Shaping a minibinder against a tRNA-specific adenosine deaminase

How can a small helical protein grip a surface where greasy side chains, charged groups and exposed backbone lie side by side? That was the problem posed by a site on the tRNA-specific adenosine deaminase from Opitutae, formed by a strand, a helix and their adjoining loops. Every structure and every effect on binding described here was predicted by computer, and none was measured at the bench.

The target had this sequence: MNDKQACEALRMVNSLAAKAKNNGKHPFAAVLLAEDTETILLSACNVSTVKHAEIELVRKAAEIYDSEFLWRCTLVTNFEPCAMCTGAIYWANVGRIVYGASETELIKLTGTHKENPTLRMPCREIIKAGAKQIQVLGPYDCVQGEILELHRNFWL

The 77-residue binder began as: GEEEELLARLKELVKSGDLEEFIKVLEELASSIKSPELRAAAYVTIREVLDGELDMQEALNAMKVFLRRARELEAQQ

Predicted starting complex, target first:
């Protein structure tokens, strides 16, 4: 997956996050792409405190697709997955993670907001602790401003 | 062939939103899968559509994956 493809996918994910925001939900979204890096197999948004977009996506994917298939797939998400979500992606065996904006940038927007008490653990460090060679791509400057802008007004 | 015609019909049914006929065509395709694991996954997909956990386009994409994998396994034999 090249940078142009990643940026296009991230913009589509950000539009899903914008729809979630318009429905009063936290503006987070994720999609699962097939091996072709174009076909959207599944999409998800945040549901609740534990049911993050990535968790809901992985839960649905694991019901349908086996681990060998998921290894060839790409999870695209607007923000760097948290430690909980990274662990779920790892065990589901999704072979590539693409994120638009870093968790560090999210923390700057949310600060100490009680609805988003962010863990400070980069997803790459969690992946490095495991034996799987999951590819992690991001952040992407092409979309980071658009993603952060969606959140700026939400946490006030 | 017949499989390609049924997949094309599924694409049209996604556009029209005819869920009842969509499920019938999915069931026909699922029943044609020889691999028990892939056939079970196809029936799980049908259940998830009926439960509202998958939309019609997501189910069509999943079915295409199952059929491609099923035909690859059959070609190995």
């Amino acid at each position: 997956m090249n940078d142009k493809q990643a940026c296009e996918a991230l913009r589509m994910v950000n539009s899903l996050a914008a729809k979630a925001k318009n429905n009063g939900k936290h503006p987070f979204a994720a999609v699962l792409l097939a091996e072709d890096t174009e076909t959207i197999l599944l999409s998800a948004c945040n549901v609740s405190t534990v049911k993050h977009a990535e968790i809901e996506l992985v839960r649905k994917a694991a019901e349908i697709y086996d681990s060998e298939f998921l290894w060839r797939c790409t999870l695209v998400t607007n923000f760097e997955p948290c430690a909980m979500c990274t662990g779920a992606i790892y065990w589901a065996n999704v072979g590539r993670i693409v994120y638009g904006a870093s968790e560090t940038e999210l923390i700057k927007l949310t600060g100490t907001h009680k609805e988003n008490p962010t863990l400070r653990m980069p997803c790459r460090e969690i992946i490095k602790a495991g034996a799987k060679q999951i590819q992690v791509l991001g952040p992407y400057d092409c979309v980071q401003g658009e993603i952060l802008e969606l959140h700026r007004n939400f946490w006030l | 062939g017949e499989e390609e015609e049924l997949l094309a019909r599924l694409k049209e049914l996604v556009k029209s939103g005819d869920l009842e006929e969509f499920i019938k065509v999915l069931e026909e395709l699922a029943s044609s899968i020889k691999s028990p694991e892939l056939r079970a996954a196809a029936y799980v997909t049908i259940r998830e559509v009926l439960d509202g956990e998958l939309d019609m386009q997501e189910a069509l994409n999943a079915m295409k994956v199952f059929l491609r994998r099923a035909r690859e396994l059959e070609a190995q034999q």

At the outset, the binder's fourth helix lay against the target's strand and the region around target Tyr65, while its third helix and the following loop faced the target's helix. Each step was made on the best design so far, the baseline.

The first step combined Glu58Gly, Asn61Phe, Val65Ala and Arg69Gln. Binder Glu58 and Asn61 had hydrogen-bonded to the backbone of target Ser43 and Ile40, respectively; Val65 had rested on target Tyr65 and Phe69, and Arg69 had grazed target Glu68. The result was a predicted loss of binding, and the set was dropped. The variant could not be placed reliably on the target. Removing hydrogen bonds and nonpolar bulk together was a plausible cause, though no single change could be blamed.

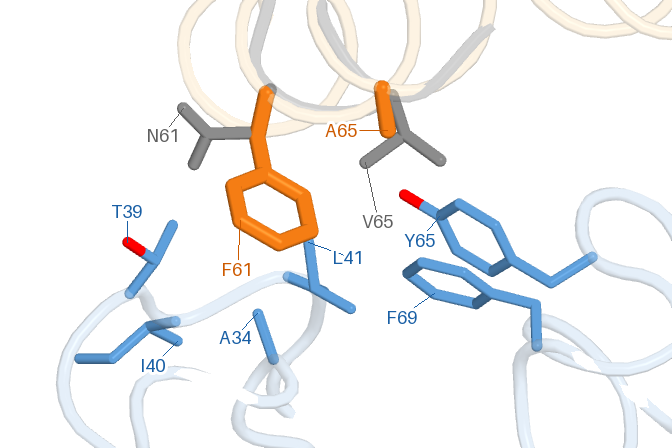
Asn61Phe and Val65Ala are laid onto the earlier pose, with old side chains gray, new ones orange, and target residues, including Ile40, Tyr65 and Phe69, blue. Each close-up shows one of several predicted models, with close polar atoms joined by dashes; the text counts only contacts that most of the models share.

Next came Ala62Asp, at a small binder residue that sat against target Tyr65. Predicted affinity was lower, so alanine stayed. No clear binding arrangement emerged, perhaps because a larger, charged group would have had to shed water to sit beside the aromatic ring.

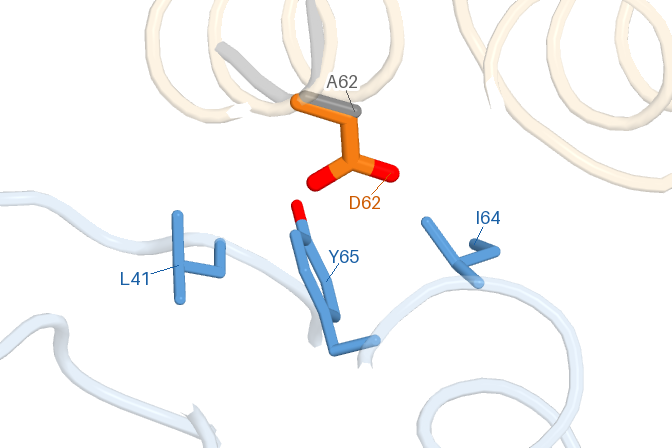
Ala62Asp is overlaid on the earlier pose beside target Leu41, Ile64 and Tyr65.

One helical turn along, Phe66Glu replaced a binder ring that lay on target Ile64 and Tyr65. This was predicted to impair binding and was discarded. The binder's position became uncertain, and a carboxylate was probably a poor cover for those largely nonpolar side chains.

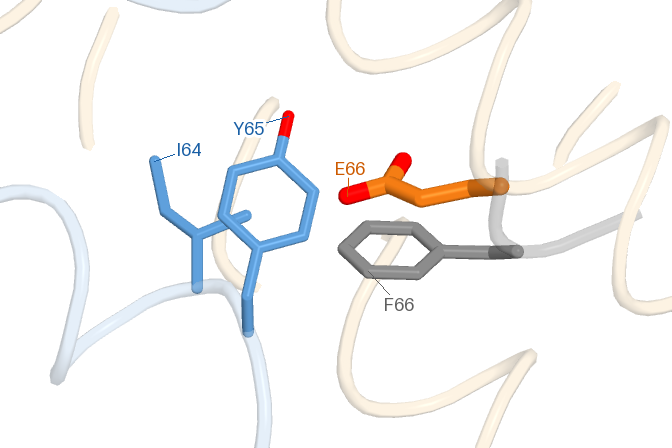
Phe66Glu appears with target Ile64 and Tyr65.

Asn61Asp swapped an acid for the binder amide that hydrogen-bonded to the backbone of target Ile40. Predicted binding was about the same, and the baseline stood. The binder sat differently, however, and Asp61 had no lasting partner. With the whole arrangement altered, this said little about the worth of the original hydrogen bond.

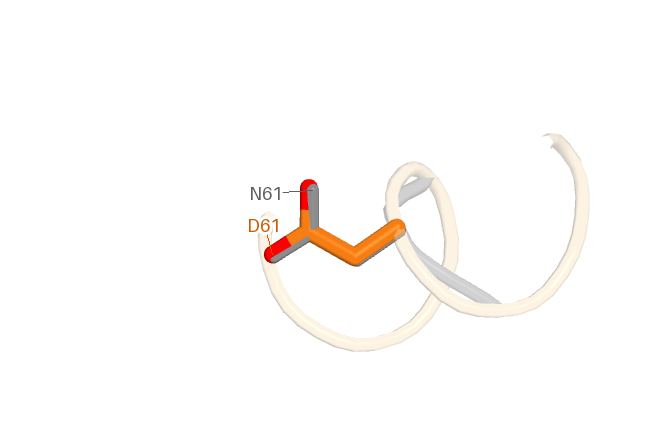
Asn61Asp is shown with the old binder laid onto the new pose.

In the binder's third helix, Glu48Leu replaced an acid that lay close to another acid, target Glu63. A large predicted gain followed, and this became the baseline. Leu48 now nestled against target Ile64. Elsewhere, binder Leu54 reached target Leu42, and binder Glu58 added contact with target Leu41 and a further hydrogen bond to Ser43, although binder Ala62 left target Tyr65. The change probably did two jobs, relieving repulsion between like charges and covering a hydrophobic side chain.

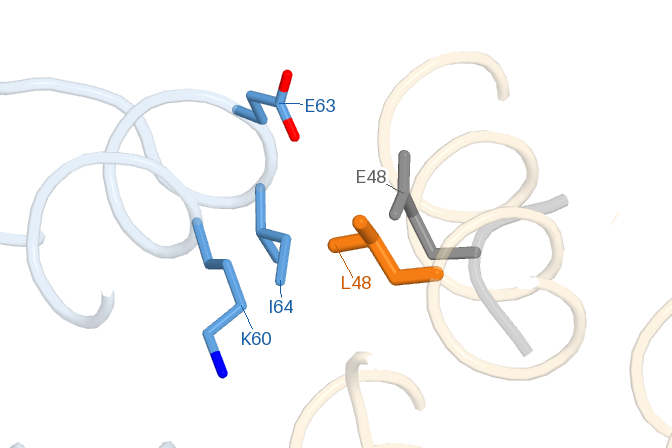
Glu48Leu is drawn with target Lys60, Glu63 and Ile64.

Leu54Glu altered the binder loop residue that now spanned target Leu42 and Ile64. Predicted affinity was far lower, and leucine was retained. The model found no dependable fit, consistent with the cost of pushing a charge between two hydrocarbon side chains.

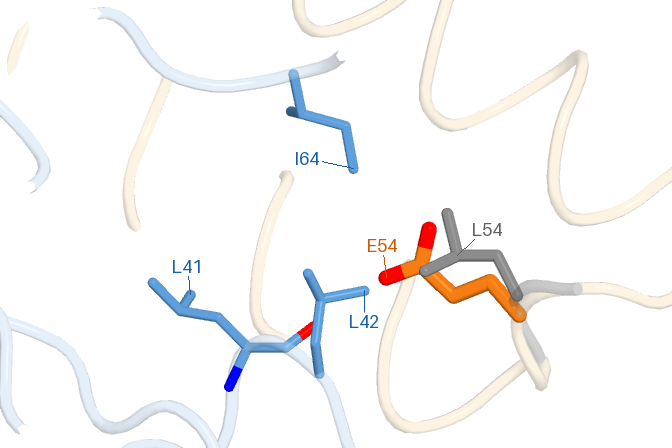
Leu54Glu is seen beside target Leu41, Leu42 and Ile64.

Leu48Ile, Leu54Trp, Glu58Leu and Val65His then came together. The original residues had collectively covered target Leu41, Leu42, Ile64, Tyr65 and Phe69, with the glutamate also bonding to target Ser43. The set brought a large predicted loss and was rejected. Its contacts could not be read with confidence. Crowding by tryptophan or the missing hydrogen bonds might have contributed, but the effects were inseparable.

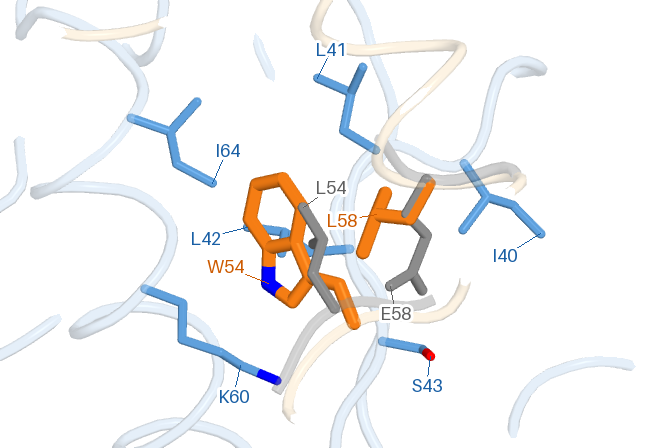
Leu54Trp and Glu58Leu are superimposed on the earlier pose near target Leu42, Ser43 and Ile64.

Ala41Gly removed a methyl group from the binder's third helix, at a residue that only brushed target Ile64. It was predicted to improve binding and was carried forward. Glycine still only skimmed that isoleucine, but binder Val44 now settled on it, and binder Glu53 leaned on target Lys60. Glycine usually costs a helix some stability, so the benefit may have come from letting its neighbors sit closer.

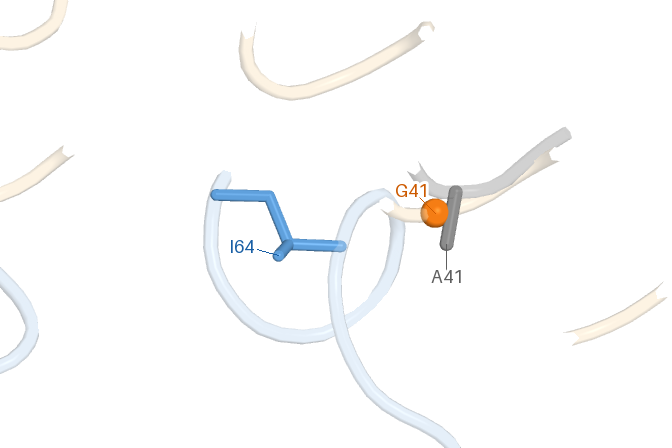
Ala41Gly is pictured next to target Ile64.

Thr45Ala trimmed another binder residue at the fringe of target Ile64. Predicted affinity was essentially unchanged, and the change was not adopted. Ala45 made no persistent contact, suggesting a peripheral position. A salt bridge appeared between binder Arg47 and target Glu63, without evident net benefit.

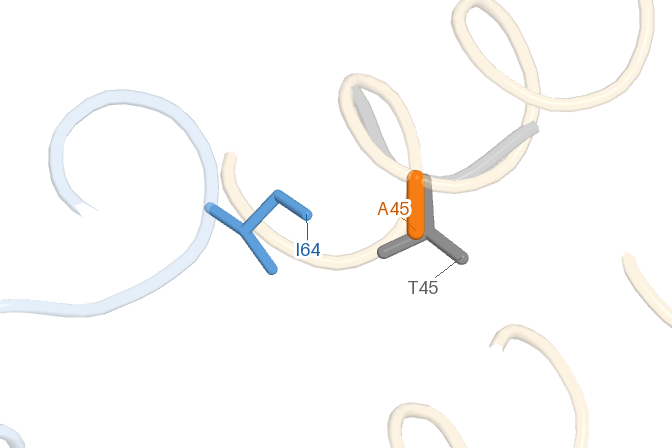
Thr45Ala is shown alongside target Ile64.

Ser16Ala lay in the binder's first helix, where serine had no regular contact with the target. It made no appreciable difference to predicted binding, so serine remained. Alanine likewise found no partner, which probably explained the indifference, although binder Arg47 again paired with target Glu63.

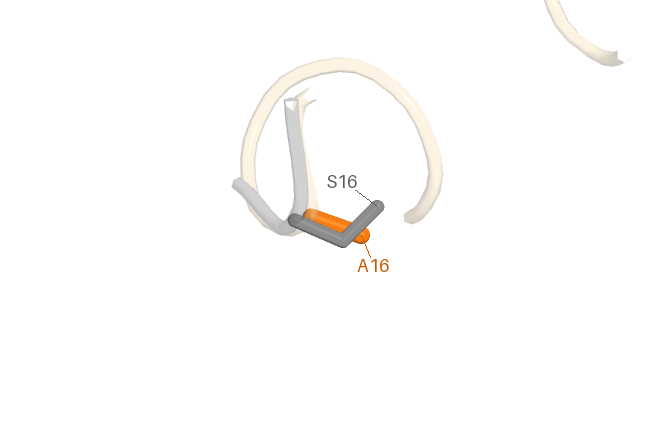
Ser16Ala is shown with no target residue near enough to draw.

The following step joined Glu58Trp, Asn61Leu, Val65Leu and Phe66Tyr. Binder Glu58 and Asn61 had held the target stretch from Thr39 to Ser43, while Val65 and Phe66 had covered target Ile64, Tyr65 and Phe69. These changes were predicted to impair binding severely, and none was kept. No well-defined complex resulted. Two hydrogen-bonding side chains had gone and the face had grown bulkier, either of which could have spoiled the fit.

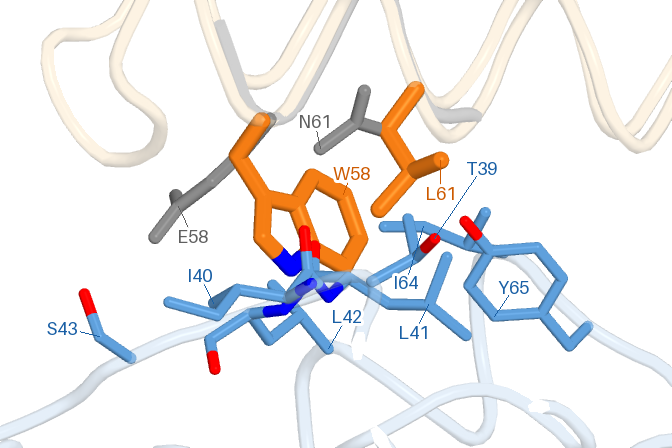
Glu58Trp and Asn61Leu are placed on the earlier pose along target Thr39 to Ser43.

Glu58Pro was made alone, at the binder residue that lay on target Leu41 and Leu42 and hydrogen-bonded to Ser43. The predicted loss was large, and glutamate stayed. The variant had no trustworthy placement. Proline could not supply the glutamate's side-chain hydrogen bonds, and it may also have distorted the fourth helix.

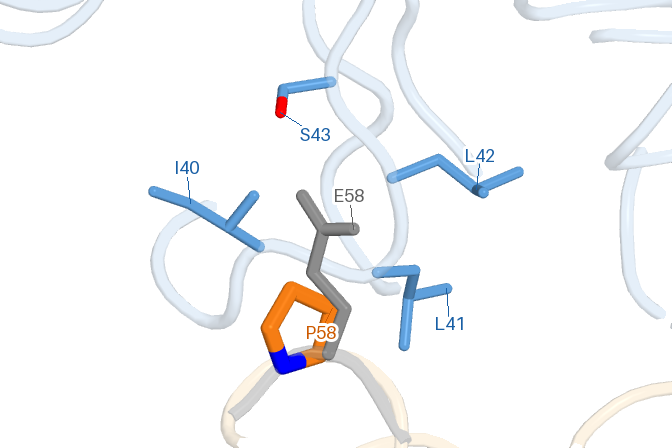
Glu58Pro is laid onto the earlier pose beside target Ile40, Leu41, Leu42 and Ser43.

Another step grouped Glu53Met, Leu54Gln, Glu58Ala and Asn61Gln. Binder Glu53 had formed a salt bridge with target Arg59 and a backbone hydrogen bond to Lys60, Leu54 had touched target Leu42 and Ile64, and the other two had bonded to the target's backbone. Predicted affinity was much lower, leaving the baseline intact. Where this variant sat was unclear. Charge pairing, hydrophobic contact and hydrogen bonding were probably disturbed at once, in unknown proportions.

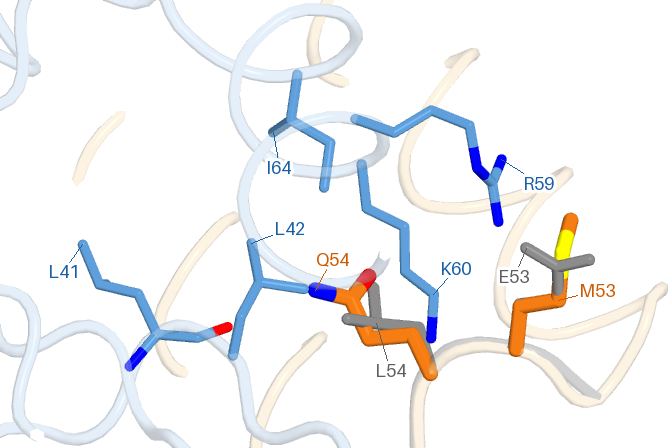
Glu53Met and Leu54Gln are overlaid on the earlier pose with target Leu42, Arg59, Lys60 and Ile64.

Asn61Ala, Ala62Lys, Phe66Met and Arg69Tyr ran along the binder's fourth helix. In this baseline, Asn61 met target Thr39 and Ile40, Ala62 was back against target Tyr65, and Phe66 lay on target Ile64 and Tyr65. Binder Arg69 paired with target Asp66 and rested on Phe69, though near the target's positive Arg72. A large predicted loss ruled the set out. The binder found no convincing seat; a long lysine in a small space and the removal of a salt bridge were among the possible reasons.

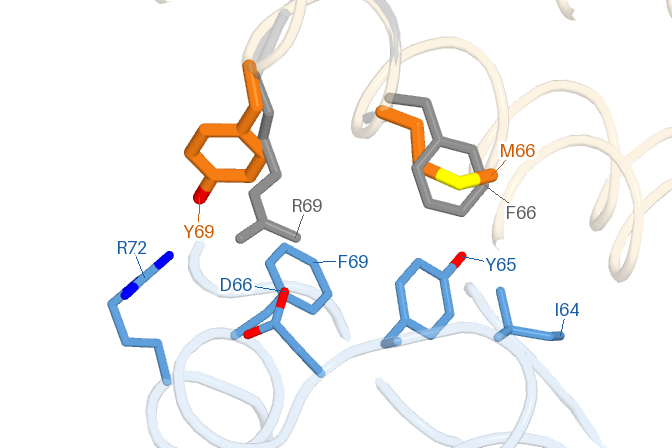
Arg69Tyr and Phe66Met are set on the earlier pose near target Ile64, Tyr65, Asp66, Phe69 and Arg72.

Val44Pro changed a residue of the binder's third helix that touched target Glu63 and Ile64. It was predicted to impair binding and was set aside. Proline kept the contact with Glu63 but lost Ile64, and binder Glu53 stopped leaning on target Lys60, while the bridge from binder Arg47 to Glu63 appeared. Lacking a backbone amide hydrogen, proline may have disturbed the helix that presented these residues.

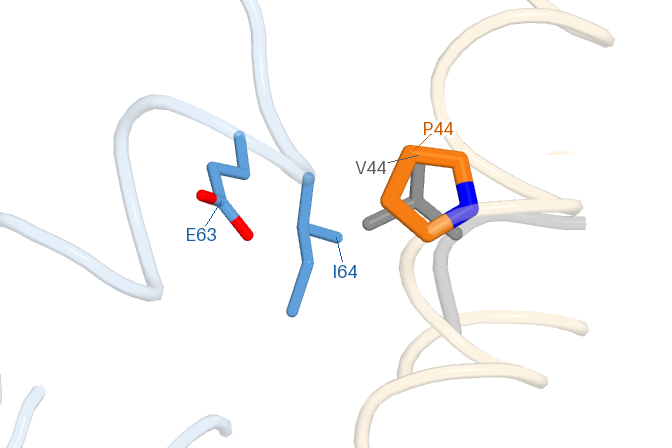
Val44Pro is drawn beside target Glu63 and Ile64.

Glu53Asp, Glu58Arg, Asn61His and Ala62Ser were tried as a group. The old residues' target partners had included Arg59, Ser43, Ile40 and Tyr65, respectively. Predicted affinity fell steeply, and the baseline held. No reliable contacts could be assigned. The long, positive arginine at binder position 58 was a reasonable suspect, but the accompanying changes also altered reach or polarity.

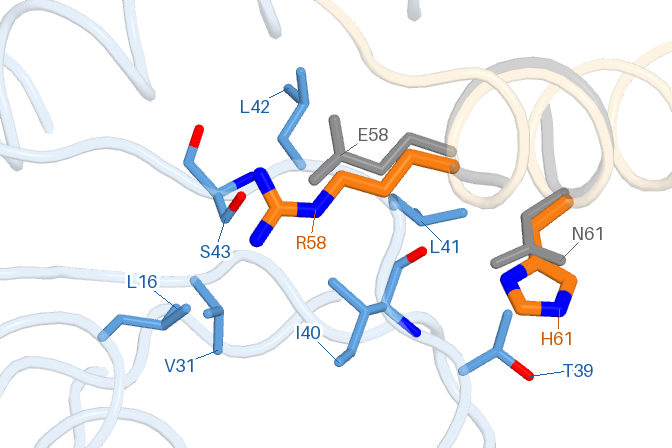
Glu58Arg and Asn61His are superimposed on the earlier pose, with target residues including Thr39 to Ser43.

Glu58Phe put an aromatic ring in place of the binder acid that lay along target Leu41 and Leu42 and bonded to Ser43. The outcome was a large predicted loss, and the change was discarded. The ring did spread across target Ile40 through Ser43, but the hydrogen bonds vanished. Binder Leu54 left target Leu42, binder Val65 left target Tyr65, and binder Glu53 gave up its packing against target Lys60 and came near the like-charged Glu63. Broader local contact apparently could not repay the missing polar bonds and the displaced neighbors.

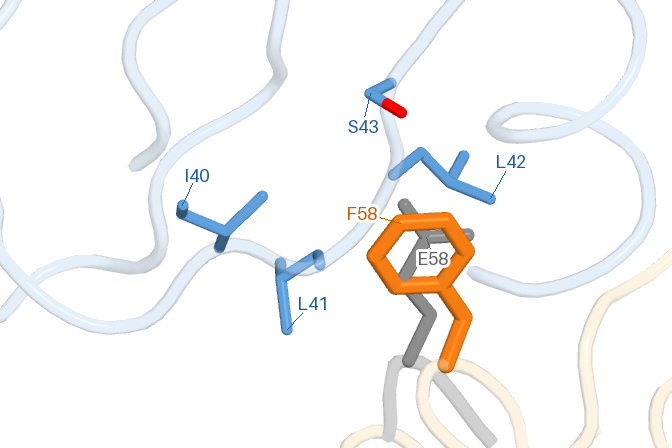
Glu58Phe appears with target Ile40, Leu41, Leu42 and Ser43.

Leu48Met exchanged the binder leucine on target Ile64 for a longer, more flexible side chain. Predicted binding stayed roughly level, so leucine was kept. Methionine touched target Lys60 as well as Ile64. Both residues were uncharged and hydrophobic, which seemed to matter more than the difference in their shapes.

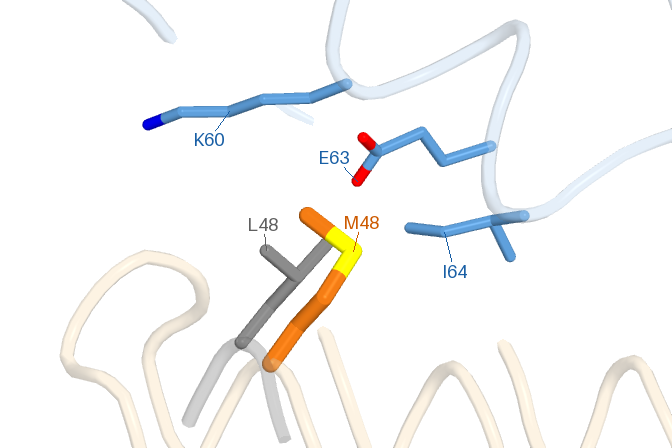
Leu48Met is pictured with target Lys60, Glu63 and Ile64.

Val44Ala, Thr45Ala, Leu50Arg and Leu54Ile were also made together. Binder Val44 had rested on target Glu63 and Ile64, Thr45 had grazed that isoleucine, Leu50 had lacked a steady partner, and Leu54 had spanned target Leu42 and Ile64. The combination gave a predicted gain and became the baseline. Both alanines made only glancing contact, Arg50 held none, and Ile54 retained just Leu42. Binder Arg47 formed its salt bridge with target Glu63, which binder Leu48 now touched too, while binder Glu53 lost its packing on target Lys60. Smaller side chains may have let the third helix settle differently, but no one change could be credited, and that bridge had appeared before without a predicted gain.

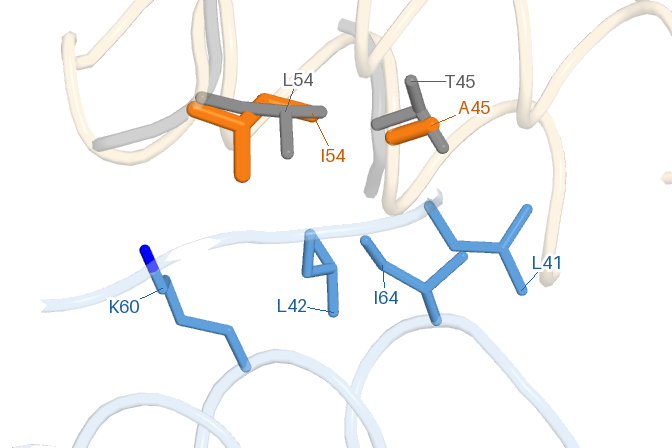
Leu54Ile and Thr45Ala are shown with target Leu41, Leu42, Lys60 and Ile64.

That design was the best overall, with far higher predicted affinity than the start and a confidently modelled interface. It carried Ala41Gly, Val44Ala, Thr45Ala, Glu48Leu, Leu50Arg and Leu54Ile.

Its sequence was: GEEEELLARLKELVKSGDLEEFIKVLEELASSIKSPELRAGAYAAIRLVRDGEIDMQEALNAMKVFLRRARELEAQQ

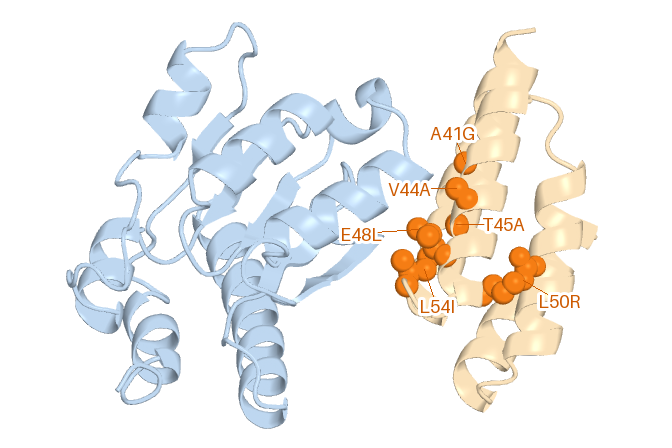
The final complex is shown with the target pale blue, the binder pale orange, and side chains that differ from the start as orange spheres.

What, then, did this target want? The predictions favored hydrophobic cover for its Leu42, Ile64, Tyr65 and Phe69. On the binder, that meant leucine or methionine at 48, leucine or isoleucine at 54, a small alanine at 62 and phenylalanine at 66, together with Val65, which was never tested alone. Glycine was favored over alanine at 41, and alanines at 44 and 45 were accommodated.

Around that patch, the predictions favored well-placed polar groups, above all binder Glu58 hydrogen-bonding to target Ser43. Binder Asn61 bonded to the backbone of target Ile40, and binder Arg47, Glu53 and Arg69 paired with target Glu63, Arg59 and Asp66, respectively, though their individual worth was less certain. The predictions argued against acids at binder positions 48, 54, 62 and 66, against proline at 44 or 58, and against trading the hydrogen bonds of Glu58 for hydrophobic bulk.